# Designing a minibinder against HPr from Eubacteriales

A loop histidine marks this site on the target, a phosphotransferase system HPr family protein from Eubacteriales. Nearby helices present a hydrophobic patch and several arginines.

Target sequence: MISINVKVMNQLGIHARTAAKLVRTAAAFKSSINAVKDGKLYDLKNVRGAITLNGKFGDELTIQFDGIDEAEASESINQLFLGGLGES

Starting minibinder, 92 residues: DDDEELFEGDPGARLMYLVSDAIHELRENGWDIEAFVRFARRRLTPRQRRLFMRMVRAKLNGEPVPDEVVDGVDEEAPEIVRRAFREFRRRQ

Predicted starting complex, target first:
């Protein structure tokens, strides 16, 4: 199991398009991938989890990875957040 | 890629997608969010309005949407909101 801390660095946060991008990125991996917000887990491979999480600009999230490819998954998701989820 | 296909079979997730997308575009263009919300509400049943408003409020406050709200959305509400926003946008 790997946990990383990420920030929502794009001004518009996790919304329709960025939630979809997050899900597609997470779906490439076999590991379970969950964001923790306010003590609750959100499945980032599930569009419902990604869109209902509703992460806003400046939010800090803990993301937990558990599986055979957890190192690769954590690196890929970390880079996605560092890049502002593909947004400015 | 058509991001909407990710939401197929889940009307609640689809409605949240449409609410999120509409609010994003309204903010981007400086259009009146409350005016859109009133415009959309007129087209919804009382139950649909309650769930829609819960999603709008959650989005505006940056709060998660409860599963019970998402689970309660019927098949028709997403398309009603989609068409309402298309019409609202056209009038701007």
């Amino acid at each position: 199991m790997i946990s990383i801390n990420v920030k929502v660095m794009n001004q518009l946060g996790i919304h329709a398009r960025t939630a979809a991008k997050l899900v597609r990125t997470a779906a490439a991996f076999k590991s379970s991938i969950n964001a923790v917000k306010d003590g609750k887990l959100y499945d980032l491979k599930n569009v419902r989890g990604a869109i209902t999480l509703n992460g806003k600009f400046g939010d800090e999230l803990t993301i937990q990875f558990d599986g055979i490819d957890e190192a690769e998954a954590s690196e890929s998701i970390n880079q996605l957040f560092l890049g502002g989820l593909g947004e400015s | 890629d058509d991001d909407e296909e990710l939401f197929e079979g889940d009307p609640g997730a689809r409605l949240m997608y449409l609410v999120s997308d509409a609010i994003h575009e309204l903010r981007e263009n400086g259009w009146d969010i409350e005016a859109f919300v009133r415009f959309a509400r007129r087209r919804l049943t009382p139950r649909q309005r309650r769930l829609f408003m819960r999603m709008v409020r959650a989005k505006l406050n940056g709060e998660p949407v409860p599963d019970e709200v998402v689970d309660g959305v019927d098949e028709e509400a997403p398309e009603i909101v989609r068409r309402a926003f298309r019409e609202f946008r056209r009038r701007q």

At the start, binder His24 lay against that histidine, target His15. Binder Leu6, Phe7, Met16 and Tyr17 together covered target Ala16, Ala20, Val47 and Ile51. Binder Asp3 formed a salt bridge with target Arg24, as did binder Asp10 and Asp71 with target Arg48.

All structures and outcomes here were computed rather than measured, and real binding may differ. Each variant was built on the best design so far, the incumbent, and only improvements were carried forward.

## 1. P64I

With P64I in place, the target was predicted to be engaged less well than by the incumbent. Binder Pro64, in a loop, had rested against target Lys37 and Tyr42. The variant could not be placed reliably; a bulky, branched side chain may have fitted this loop poorly.

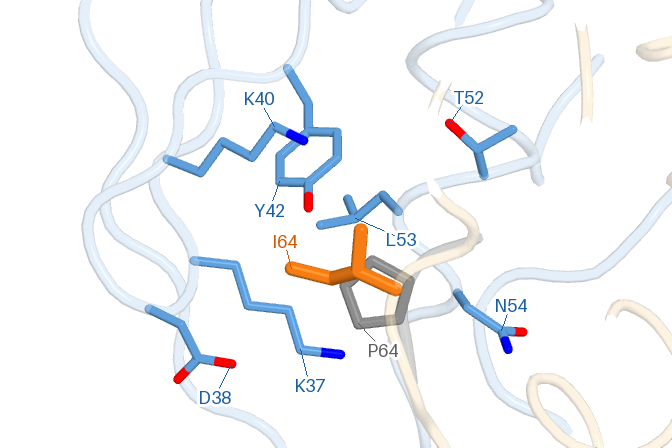
P64I overlaid on the incumbent's pose, with the old side chain gray, the new one orange, and target residues including Lys37 and Tyr42 blue. Here and below, any dashes link polar atoms that lie close in one sampled model; the discussion ignores those that don't recur across predictions.

## 2. D3L/Y17F/A58I

When D3L/Y17F/A58I was modeled, the complex was destabilized. The mutations removed the first-helix charge paired with target Arg24, trimmed a hydroxyl from the ring on target Ala16, and enlarged a residue whose backbone bonded to target Asn54. No dependable pose emerged, and no single mutation could be blamed.

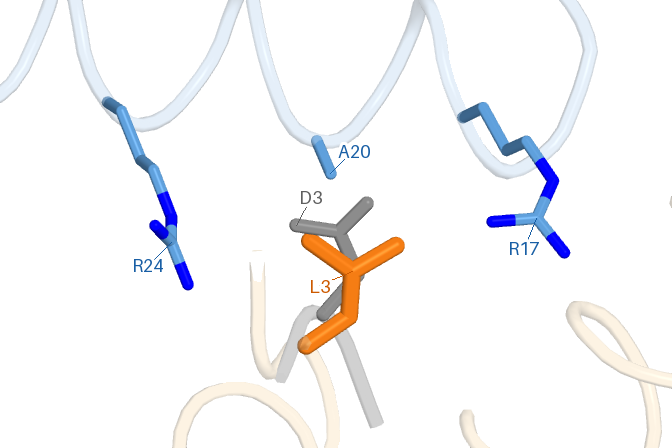
D3L with target Arg17, Ala20 and Arg24.

## 3. E63K

Relative to the incumbent, E63K was expected to bind about the same. This binder loop residue hydrogen-bonded to target Asn54 through its backbone both before and after, which may explain why charge reversal was tolerated. Binder Ala58 lost its own bond to that asparagine.

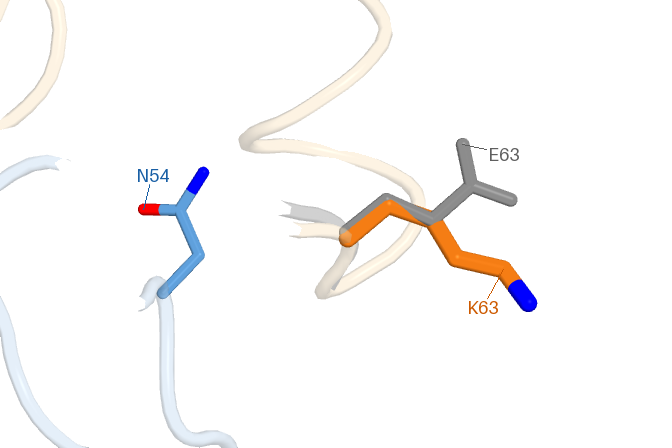
E63K beside target Asn54.

## 4. A58Q

Set against the incumbent, A58Q was indistinguishable in predicted binding. In the binder's fourth helix, Gln58 hydrogen-bonded to target Asn54, as the alanine backbone had. Contacts appeared with target Thr52 and Arg17, but the adjoining binder loop lost others with target Lys37 and Asn54, perhaps cancelling the gain.

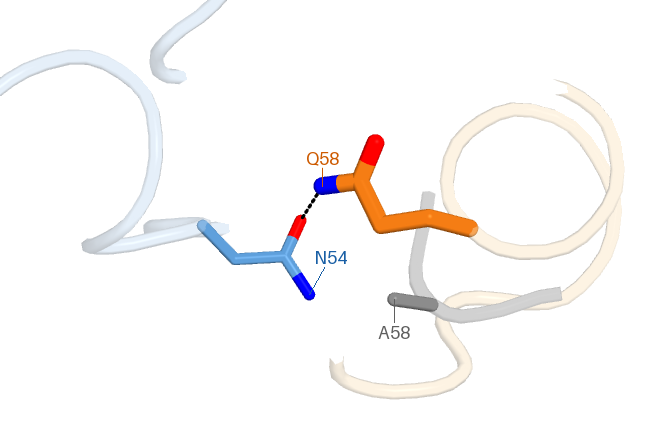
A58Q beside target Asn54.

## 5. Y17F/G62S/P64A

Y17F/G62S/P64A was flagged for a predicted affinity gain and became the incumbent. Binder Phe17, in the second helix, kept target Ala16 and also reached Arg17, which gained a salt bridge with binder Asp21. In the binder loop, Ser62 touched target Lys56 instead of bonding to Lys37, while Ala64 retained only target Tyr42. Better coverage of the arginine plausibly helped, though no mutation was tested alone.

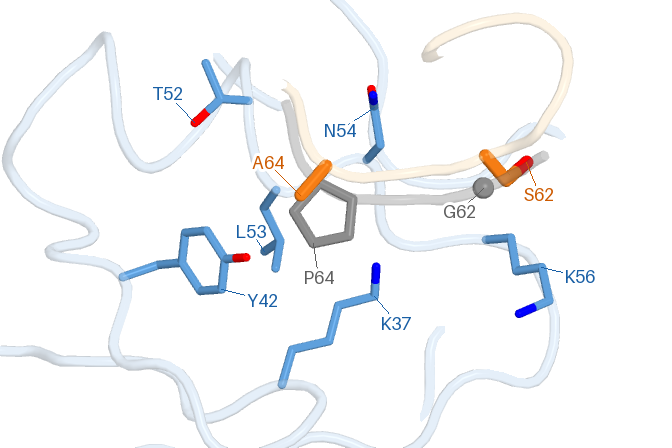
P64A and G62S with target Lys37, Tyr42, Asn54 and Lys56.

## 6. F7Y/D21Y/V65L

With F7Y/D21Y/V65L in place, predicted engagement was far poorer than the incumbent's, and the binder's position became uncertain. Binder Phe7 had packed against target Val47 and Ile51, where a hydroxyl could be costly to bury. The variant also removed an acid paired with target Arg17 and enlarged the loop residue on target Thr52, so several causes were possible.

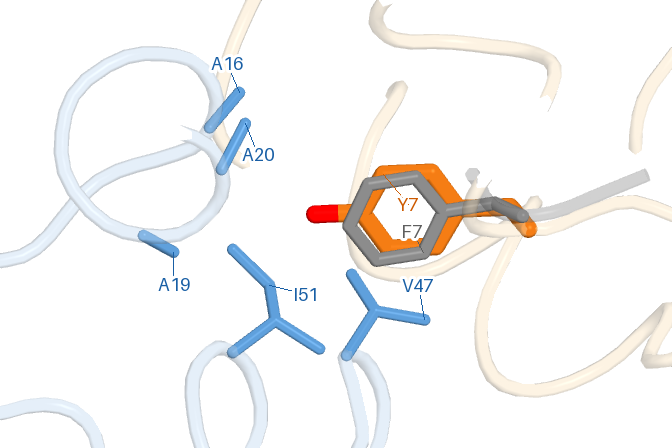
F7Y with target Ala16, Ala20, Val47 and Ile51.

## 7. D1G/F7Y/D10N

Modeling D1G/F7Y/D10N greatly destabilized the complex, leaving no trustworthy arrangement. Binder Asp1 and Asp10 had formed salt bridges with target Arg17 and Arg48, respectively, which neutral replacements cannot do. F7Y again accompanied a large loss, but the missing charges could equally have caused it.

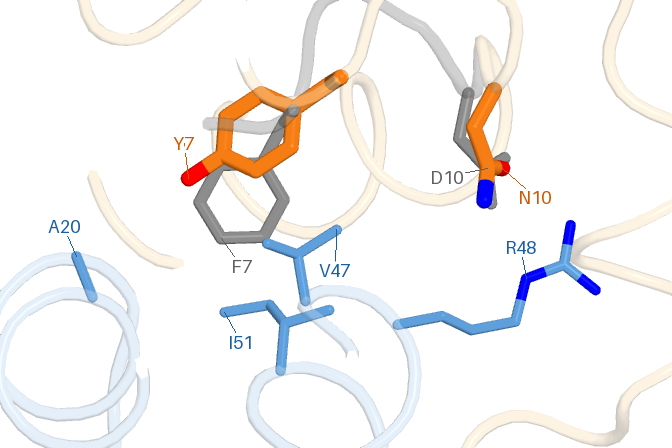
F7Y and D10N overlaid on the incumbent's pose, with target Val47, Arg48 and Ile51.

## 8. M16Y

M16Y was predicted to bind much as the incumbent did, and was not retained. Tyrosine took over methionine's packing on target Ile51, suggesting room for a ring on this face of the second helix. Binder Ser62 gained backbone hydrogen bonds to target Asn54 and Lys56, while binder His24 lost contact with target His15.

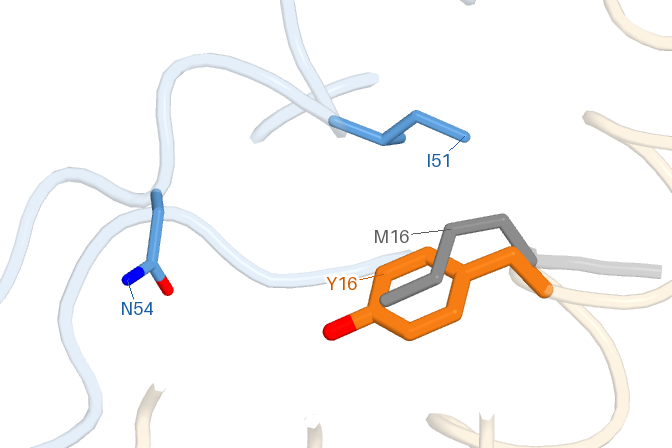
M16Y with target Ile51 and Asn54.

## 9. D1E/E28D/A58V

Compared with the incumbent, D1E/E28D/A58V was far inferior in computed binding and had no reliable pose. Binder Asp1 had paired with target Arg17, binder Glu28 had no steady partner, and binder Ala58 only grazed target Asn54. Both charges were preserved, and the contacts did not explain so large a loss.

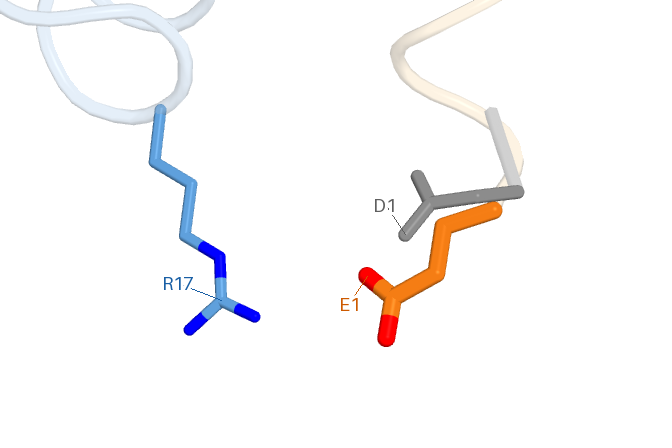
D1E beside target Arg17.

## 10. V70L

V70L registered a predicted gain in affinity and was carried forward. In the binder's fifth helix, valine had touched target Arg48; leucine kept that contact and extended to target Thr52, probably filling the space better. Binder Lys59 also gained a hydrogen bond to the backbone of target Ile14.

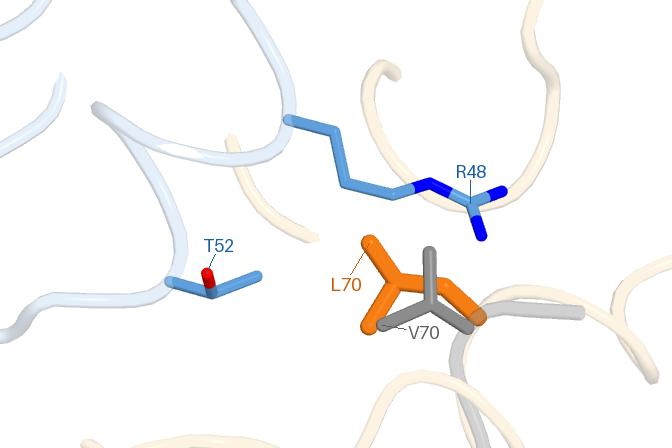
V70L with target Arg48 and Thr52.

## 11. D2Q/F17A/E28M

With D2Q/F17A/E28M, the modeled target was engaged far less well than by the incumbent. Binder Gln2 kept the backbone bond to target Arg24, and binder Met28 found no steady partner. Binder Ala17 touched target Ala16 and Ile51, but binder Ser20 lost its bond to the Ala16 backbone, and binder Asp1 its salt bridge with target Arg17. Removing the ring may have shifted how the second helix sat.

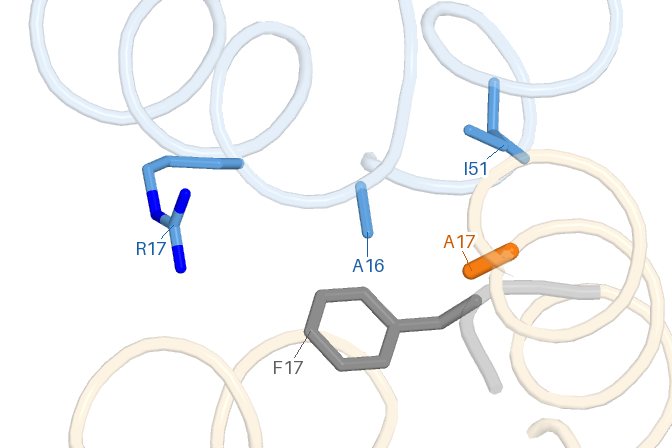
F17A with target Ala16, Arg17 and Ile51.

## 12. D21E

When D21E was modeled, the complex was strongly destabilized. Binder Glu21 kept the salt bridge with target Arg17 but lost aspartate's packing against target Ala16. Since the charge was unchanged, the extra methylene probably spoiled the fit at this second-helix position.

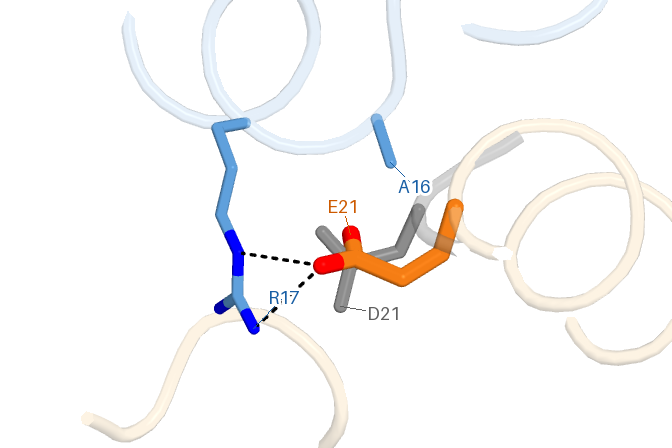
D21E with target Ala16 and Arg17.

## 13. D21W/H24S/D71Y

Relative to the incumbent, D21W/H24S/D71Y was expected to bind far worse, and no convincing placement was found. Large aromatics replaced the binder acids paired with target Arg17 and Arg48, while serine replaced the histidine lying on target Leu12 and His15. Lost charge pairing, crowding and reduced packing could all have contributed.

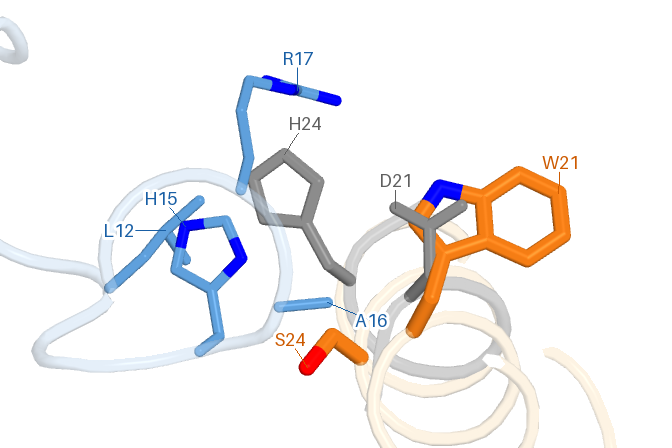
H24S and D21W with target Leu12, His15, Ala16 and Arg17.

## 14. A35E/A64P/L70V

Set against the incumbent, A35E/A64P/L70V showed inferior predicted binding. Binder position 35 made no steady target contact either way. Binder Pro64 merely brushed target Tyr42, where alanine had packed, and binder Val70 gave up target Thr52. The result agreed with the earlier benefit of leucine, without isolating it.

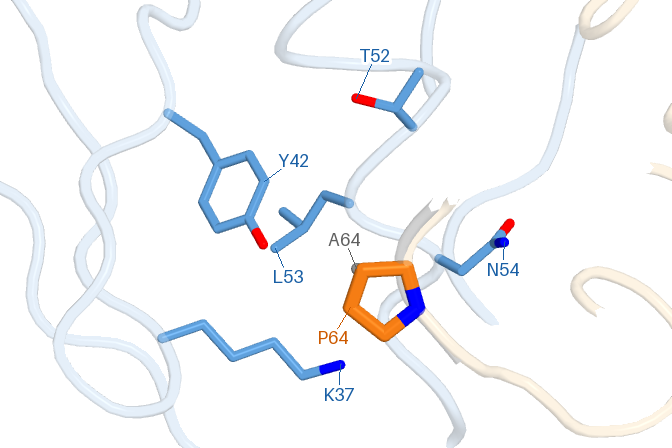
A64P with target Lys37, Tyr42, Thr52 and Asn54.

## 15. A13L/S20G/D67E

A13L/S20G/D67E was flagged for a large predicted affinity loss, with the pose unresolved. Binder Ala13 had lightly touched target Val47, Arg48 and Ile51, and binder Asp67 had skimmed the same arginine. Leucine may have crowded that surface. Glycine removed the hydroxyl bonded to the backbone of target Ala16 and may also have loosened the second helix.

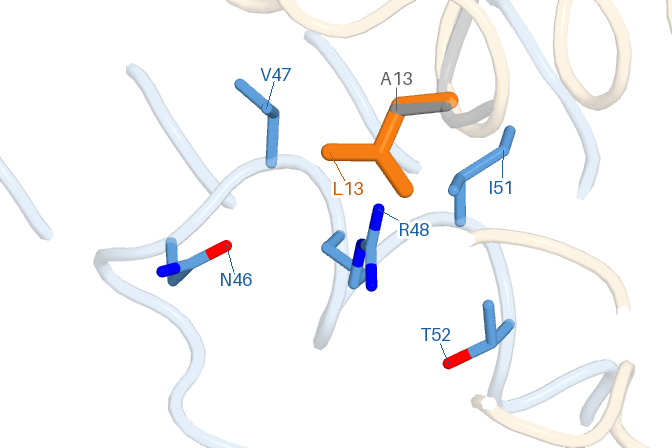
A13L overlaid on the incumbent's pose, with target Val47, Arg48 and Ile51.

## 16. F17M/K59S/E63A

With F17M/K59S/E63A in place, computed engagement fell far below the incumbent's, and the binder could not be positioned with confidence. Binder Phe17 had covered target Ala16, and binder Lys59 had reached the backbone of target Ile14. Losing the ring or that reach seemed likelier causes than changing binder Glu63, which bonded to target Asn54 through its backbone.

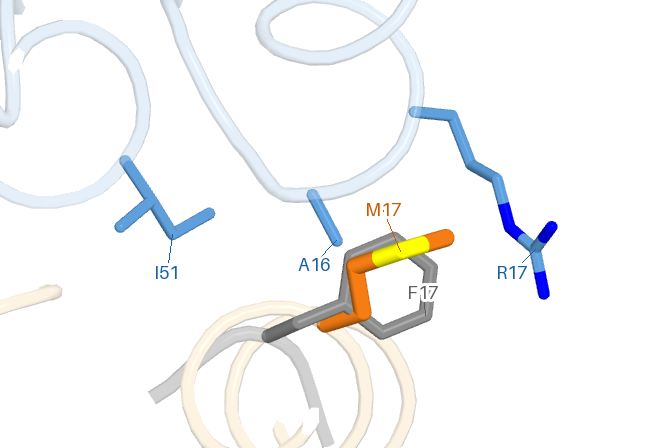
F17M overlaid on the incumbent's pose, with target Ala16, Arg17 and Ile51.

## 17. M16Y/S20D/G72E

When M16Y/S20D/G72E was modeled, the complex was greatly stabilized, and the variant became the incumbent. Binder Asp20 kept serine's contacts with target Ala16 and added packing and a hydrogen bond with target His15. Binder Tyr16 spanned target Ile51 and Ala16, while binder Glu72 made no steady contact. Elsewhere, binder Asp67 gained a salt bridge with target Arg48.

A carboxylate can accept hydrogen bonds from both a histidine and a backbone amide, and M16Y alone had been neutral on an earlier incumbent. S20D was therefore a plausible contributor, but the gain was shown only for the combination.

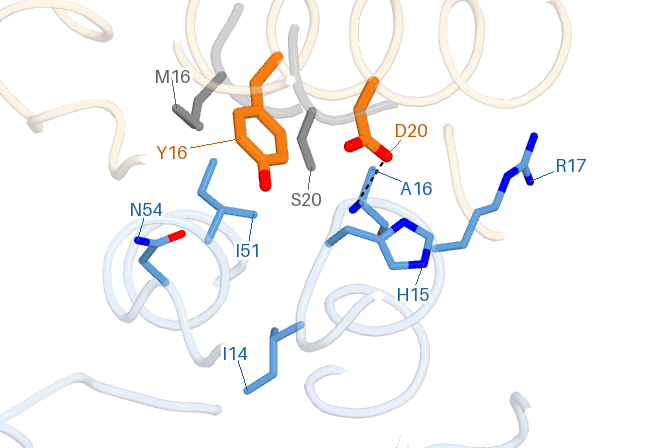
S20D and M16Y with target His15, Ala16, Arg17 and Ile51.

## The best design and what the target wants

Variant 17 was the best overall, predicted to bind far better than the start. It carried M16Y/Y17F/S20D/G62S/P64A/V70L/G72E.

Final sequence: DDDEELFEGDPGARLYFLVDDAIHELRENGWDIEAFVRFARRRLTPRQRRLFMRMVRAKLNSEAVPDEVLDEVDEEAPEIVRRAFREFRRRQ

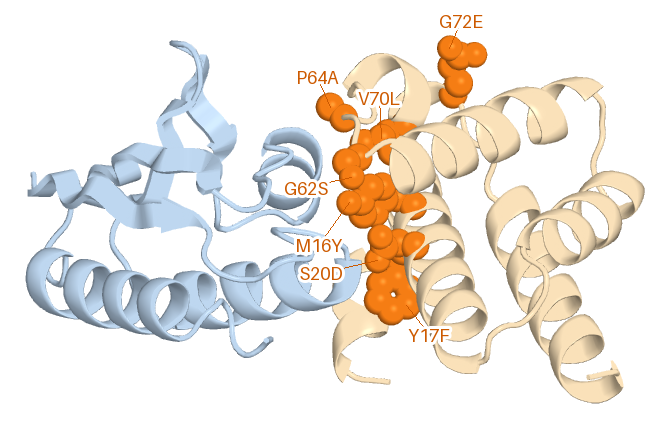
The final complex, with the target pale blue, the binder pale orange and side chains that differ from the start as orange spheres.

The predictions favored a hydrophobic center, with binder Leu6, Phe7, Tyr16 and Phe17 covering target Ala16, Ala20, Val47 and Ile51. Around it, binder acids met the target's arginines: Asp1, Asp3 and Asp21 at Arg17, Asp3 also at Arg24, and Asp10, Asp67 and Asp71 at Arg48. Binder Asp20 supplied a short hydrogen-bond acceptor for target His15 and the neighboring backbone.

Single mutations gave the clearest preferences: aspartate over glutamate at binder position 21, leucine over valine at 70, and no isoleucine at 64. Binder positions 58 and 63 each tolerated a polar substitution. Less certainly, the combined mutations argued against removing the arginine-facing acids, adding a hydroxyl to binder Phe7, enlarging binder Ala13, losing the ring at position 17, or placing glycine at 20.